# A minibinder for a fungal bulb-type lectin domain

A tryptophan on a β-strand is the landmark of this site on a bulb-type lectin domain-containing protein from Rhizoclosmatium globosum. Two helices of a 63-residue minibinder meet around its broad indole ring. All structures and binding effects here come from computation, not measurement.

Target sequence: MKFLTAVLVSILTTFVSADGGFPCNNLGDWNAKSVFDQYQDLPYMMASGDGTGFKTCLLATNAITTCKRIRNPAGTAMLALQPDGNAVIYAIWYATTCNWGGGCISSIWSSGTWNTNARAVWNNNGRFYITTSVYTNGPSVWDAGKQGSIFGTKLCLQNDGNLVLYDTGDTVVWAAGSH

Starting binder: MERRYVTPREALRILLRRFARYLERREARGLPEADSDEVQDRLFRANFGRDARGRLYLRPSGQ

That tryptophan is the target's Trp93. The binder's first helix reaches it through Leu12, Leu15, Leu16 and Phe19, and the second through Gln40 and Leu43. Each mutant is made from, and compared with, the best design so far, which we call the parent sequence. Substitutions are always in the binder.

## Leu12→Tyr + Arg45→Met

With Leu12→Tyr + Arg45→Met, predicted binding drops sharply. Leu12 lies against the target's Ala91, Trp93, Trp100 and Cys104 to Ser106, whereas Arg45 only grazes Thr97. The mutant cannot be placed reliably on the target. Tyrosine may be too bulky for the leucine's space, although the paired change leaves the cause open.

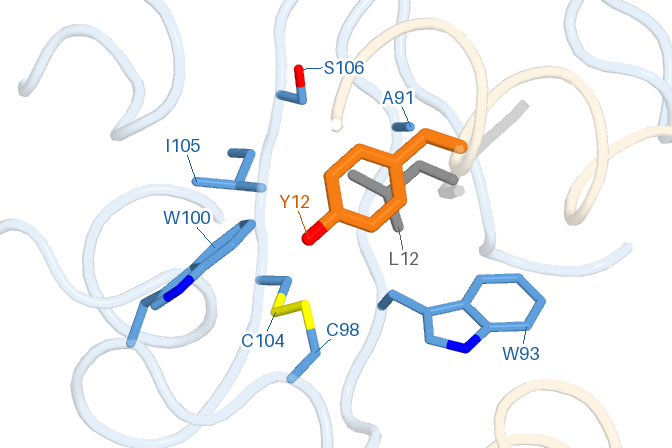
Leu12→Tyr near Ala91, Trp93 and Ser106, with the old side chain gray, the new one orange and target residues blue. Dashes in these pictures mark polar contacts in a single prediction; a bond that most other predictions lack is treated as absent in the text.

## Phe19→Tyr

Phe19→Tyr improves predicted binding. Both rings rest against the target's Ala74, Thr76 and Trp93, and the binder's Asp41 gains a packing contact with Thr96. Tyrosine keeps the aromatic surface while adding a hydroxyl, but no new hydrogen bond appears to explain the gain. This mutant becomes the parent sequence.

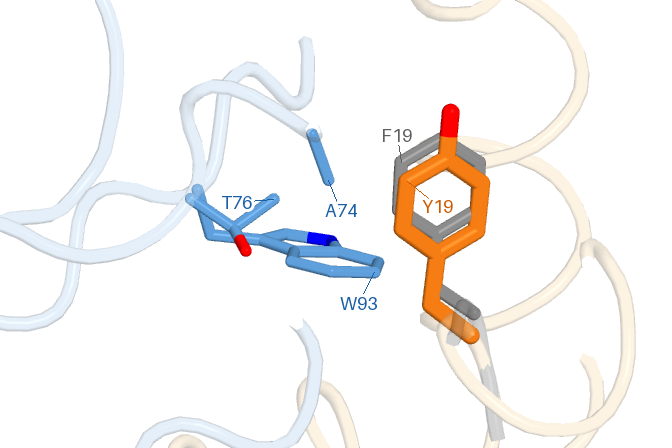
Phe19→Tyr beside the target's Ala74, Thr76 and Trp93.

## Arg9→Lys

The Arg9→Lys mutant is expected to bind about as well as the parent sequence. Either side chain leans on the target's Ile108 from the first helix, though the binder's Asp41 loses its packing against Thr96. Both are long and positively charged, which probably makes them interchangeable here. Arg9 stays.

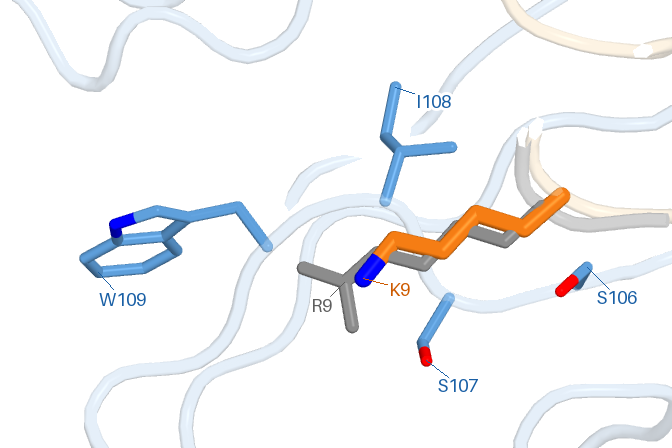
Arg9→Lys near the target's Ser107 and Ile108.

## Leu12→Ser

In the Leu12→Ser mutant, the modelled interaction is weakened. Leucine sits snugly against the target's Ala91, Trp93 and Ser106, which the small, polar serine only brushes. On the second helix, Gln40 loses its backbone hydrogen bond to Trp93, and Leu43 loses touch with that residue. Leu12 thus seems to help seat both helices, and it is retained.

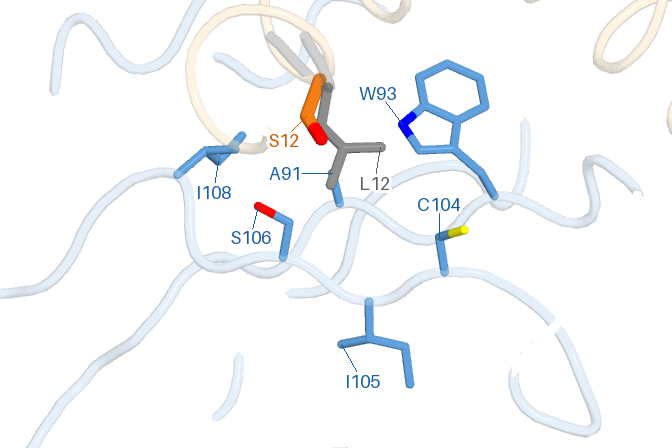
Leu12→Ser among the target's Ala91, Trp93 and Ser106.

## Leu15→Gln + Ala20→Met

Following Leu15→Gln + Ala20→Met, the complex is predicted to be much less stable. In the parent sequence, Leu15 touches the target's Trp93 and Ala20 fits against the loop residues Asn159 and Asp160. No dependable arrangement emerges for the mutant. A polar amide could suit the indole poorly, or methionine could crowd the loop, and this pair cannot distinguish the two.

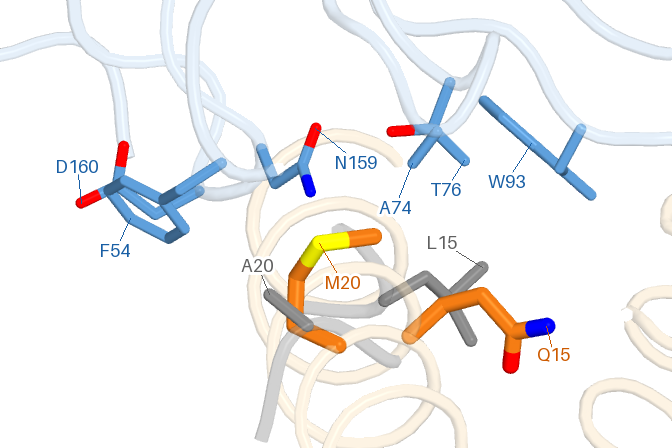
Leu15→Gln + Ala20→Met with the target's Trp93, Asn159 and Asp160.

## Leu16→Gln

With Leu16→Gln, computed affinity falls far below that of the parent sequence. Leu16 spans the target's Thr76, Ala91, Trp93 and Asp160, and without it the binder's position becomes uncertain. This single substitution is informative because glutamine is close to leucine in size. The likely problem is polarity, since burying an amide costs hydrogen bonds to water.

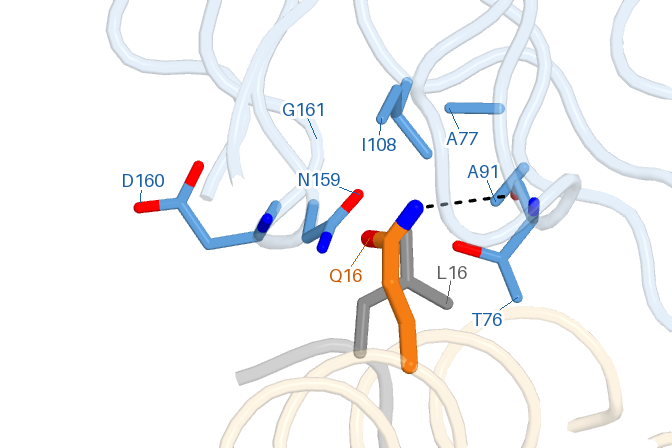
Leu16→Gln near the target's Thr76, Ala91 and Asp160.

## Leu15→Val + Leu16→Asn + Phe44→Trp

Predicted binding goes down steeply with Leu15→Val + Leu16→Asn + Phe44→Trp. All three original residues touch the target's Trp93, and Phe44 also meets Ala95 and Thr97. The mutant has no trustworthy bound model. Another amide at position 16 could be enough to account for this, so we learn little about valine or tryptophan individually.

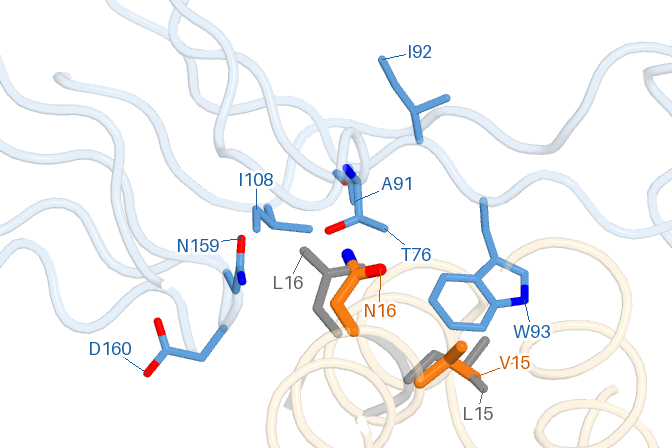
Leu15→Val and Leu16→Asn, overlaid on the parent sequence's pose, near the target's Thr76, Ala91 and Trp93.

## Leu12→Gly + Arg17→Glu

Leu12→Gly + Arg17→Glu greatly weakens predicted binding. Glycine removes the side chain that covers the target's Ala91, Trp93 and Ser106, and it tends to destabilize helices. Arg17 only skims Asp160 and His179, but glutamate would bring negative charge near that aspartate. With no reliable model of the complex, both remain plausible causes, although the serine mutant already points to position 12.

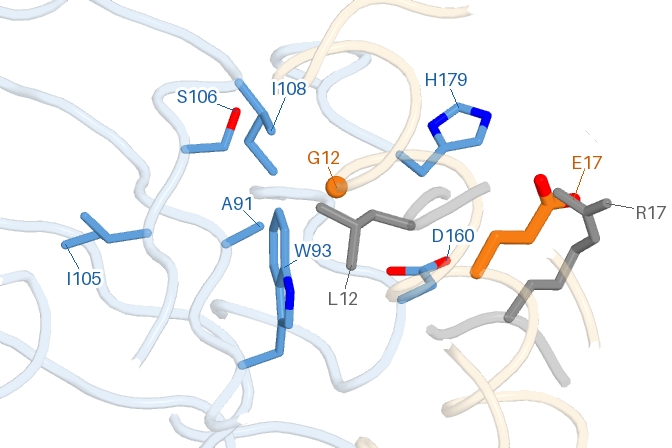
Leu12→Gly + Arg17→Glu with the target's Ala91, Trp93, Asp160 and His179.

## Gln40→Asp

The Gln40→Asp mutant is predicted to be a far weaker binder. Gln40 lies against the target's Trp93, makes a backbone hydrogen bond with it, and also bonds to the backbone of Tyr94. The mutant finds no convincing placement. Aspartate is shorter, charged and unable to donate a side-chain hydrogen bond, so it probably cannot reproduce this fit.

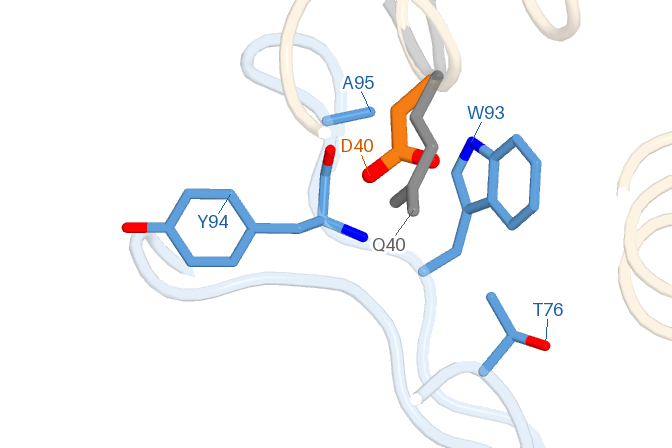
Gln40→Asp, overlaid on the parent sequence's pose, beside the target's Trp93 and Tyr94.

## Tyr19→His + Glu24→Arg

In the Tyr19→His + Glu24→Arg mutant, the computed interaction is weakened. Histidine still reaches the target's Trp93 but gives up Ala74 and Thr76, while position 24 touches Phe54 with either charge. The lost contacts suggest that the smaller ring is responsible, though the charge reversal may contribute. Neither substitution is kept.

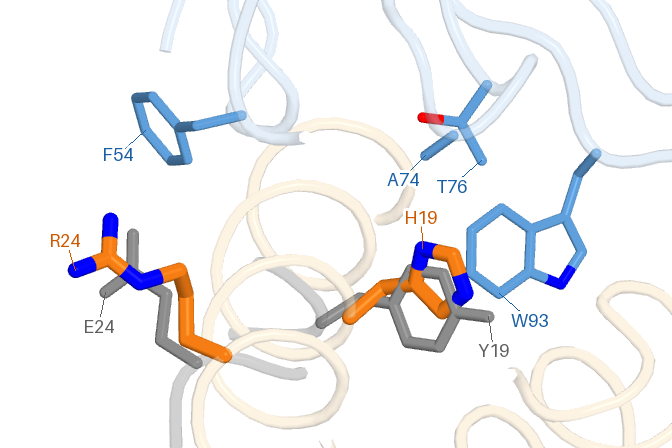
Tyr19→His + Glu24→Arg with the target's Phe54, Ala74, Thr76 and Trp93.

## Arg13→Thr + Phe44→Thr

Following Arg13→Thr + Phe44→Thr, the modelled complex is about equally stable. Position 13 gives up a hydrogen bond to the backbone of the target's Ile108, along with packing there and at Ser178, and touches His179 instead. Thr44 keeps Thr97, loses Ala95, and hydrogen-bonds to Trp93 where phenylalanine lay against it. The binder's Asp41 also loses its packing against Thr96. Gains may offset losses, and the parent sequence stands.

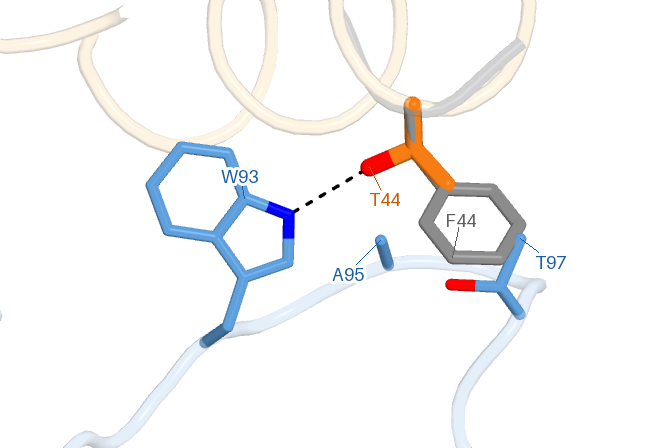
Phe44→Thr, with the old binder overlaid on the new pose, near the target's Trp93, Ala95 and Thr97.

## Pro8→Gln + Asp41→Glu

With Pro8→Gln + Asp41→Glu, computed affinity rises. Pro8 has no consistent target contact in the parent sequence, whereas glutamine touches the target's Asp19 and Cys104 and hydrogen-bonds to the backbone of Ile105. Glu41 keeps the Ala95 contact and the bond to Thr96's backbone, and trades packing against Thr96 for a further hydrogen bond to it. Longer reach to polar partners may help at either position. Both substitutions enter the parent sequence.

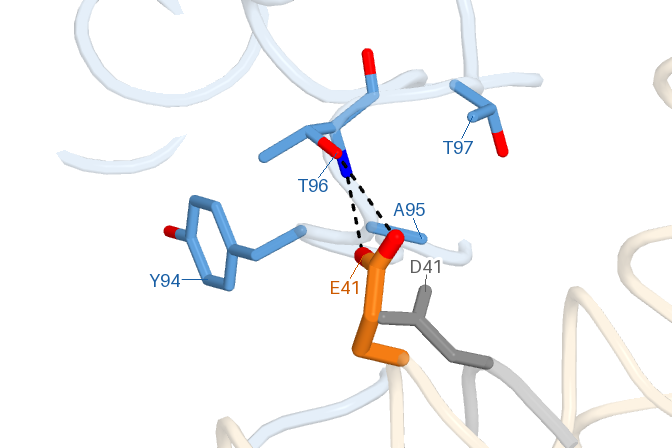
Asp41→Glu beside the target's Ala95 and Thr96.

## Phe44→Tyr

Predicted binding stays about level with Phe44→Tyr. The new ring still meets the target's Trp93, Thr97 and Cys98, but no longer Ala95. The hydroxyl finds no hydrogen-bond partner on the target, so it appears tolerated without adding much. The parent sequence is unchanged.

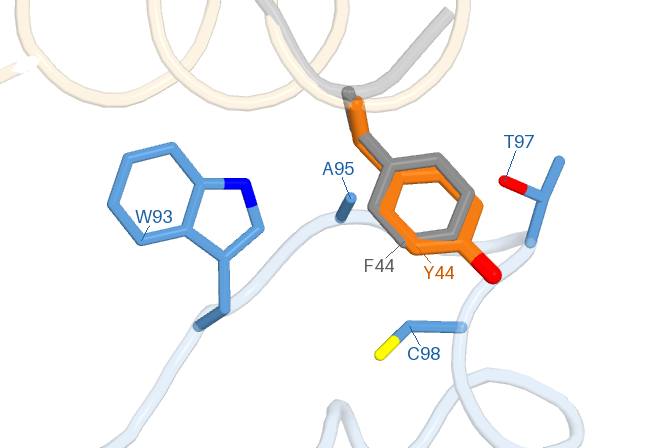
Phe44→Tyr among the target's Trp93, Ala95, Thr97 and Cys98.

## Leu15→Glu + Gln40→Thr

Leu15→Glu + Gln40→Thr severely weakens predicted binding. Both new residues still touch the target's Trp93, and Thr40 preserves the backbone hydrogen bond with it, but the bond to Tyr94's backbone disappears. Threonine may be too short, as aspartate may have been, while Glu15 puts a charge against the indole. Contact alone, then, need not be favorable. The pair is discarded.

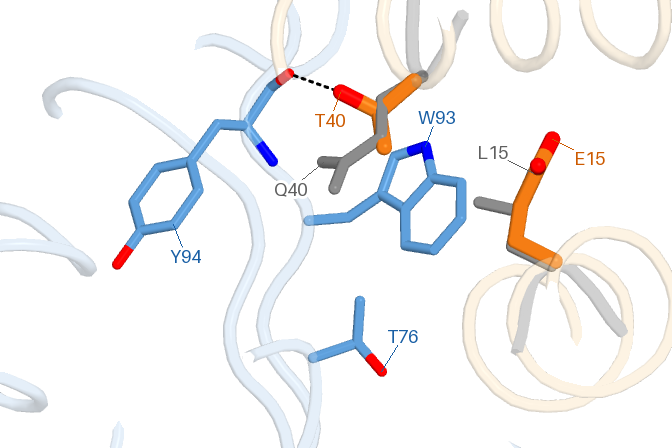
Leu15→Glu + Gln40→Thr beside the target's Trp93 and Tyr94.

## Ala34→Gly + Phe44→Tyr + Gly62→Ala

The Ala34→Gly + Phe44→Tyr + Gly62→Ala mutant is predicted to be a stronger binder. Tyr44 meets the same target residues as phenylalanine: Trp93, Ala95, Thr97 and Cys98. Positions 34 and 62 lie in binder loops with no lasting target contact before or after. Since Phe44→Tyr alone makes little difference, the loop changes may matter, perhaps through backbone conformation, but the contacts do not explain the gain. All three are kept.

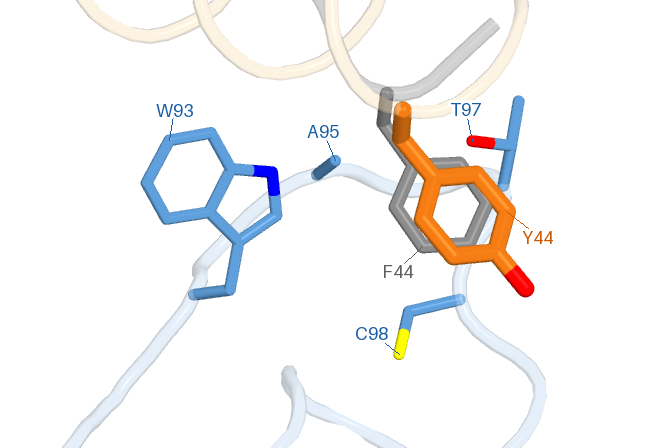
Phe44→Tyr with the target's Trp93, Ala95, Thr97 and Cys98.

## The resulting design

The best design carries Pro8→Gln + Phe19→Tyr + Ala34→Gly + Asp41→Glu + Phe44→Tyr + Gly62→Ala. It is predicted to bind far better than the starting binder, and its interface is modelled with confidence.

Final sequence: MERRYVTQREALRILLRRYARYLERREARGLPEGDSDEVQERLYRANFGRDARGRLYLRPSAQ

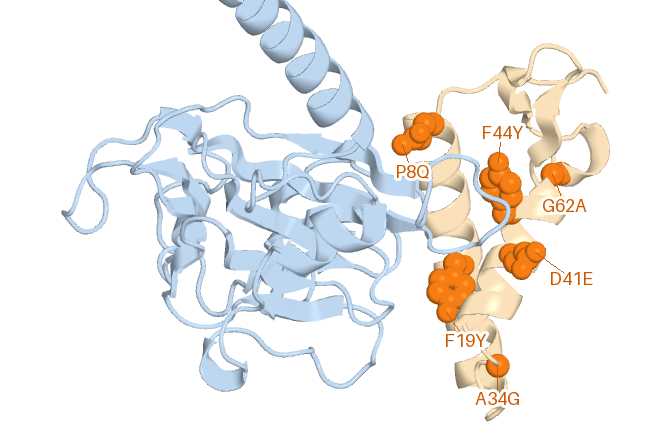
The whole complex, with the target pale blue, the binder pale orange and side chains that differ from the start as orange spheres.

## What this target wants

The predictions favor a nonpolar cover for the target's Trp93 and its neighbors, built from the binder's Leu12, Leu15 and Leu16, with tyrosine preferred at 19. The evidence is direct for positions 12, 16 and 19, while Leu15 is only ever changed alongside other residues.

Around this core, they favor polar side chains long enough to reach the target's backbone: above all Gln40 for Tyr94, and, as a pair, Gln8 for Ile105 and Glu41 for Thr96. Other positions look more forgiving. Position 9 accepts arginine or lysine, position 44 accepts phenylalanine or tyrosine, and threonines at 13 and 44 are tolerated together.

On these predictions, avoid shrinking Leu12, putting an amide at 16 or shortening Gln40. Be wary too of tyrosine at 12, polar residues at 15, methionine at 20 and histidine at 19, each of which appears only in combinations expected to bind more weakly.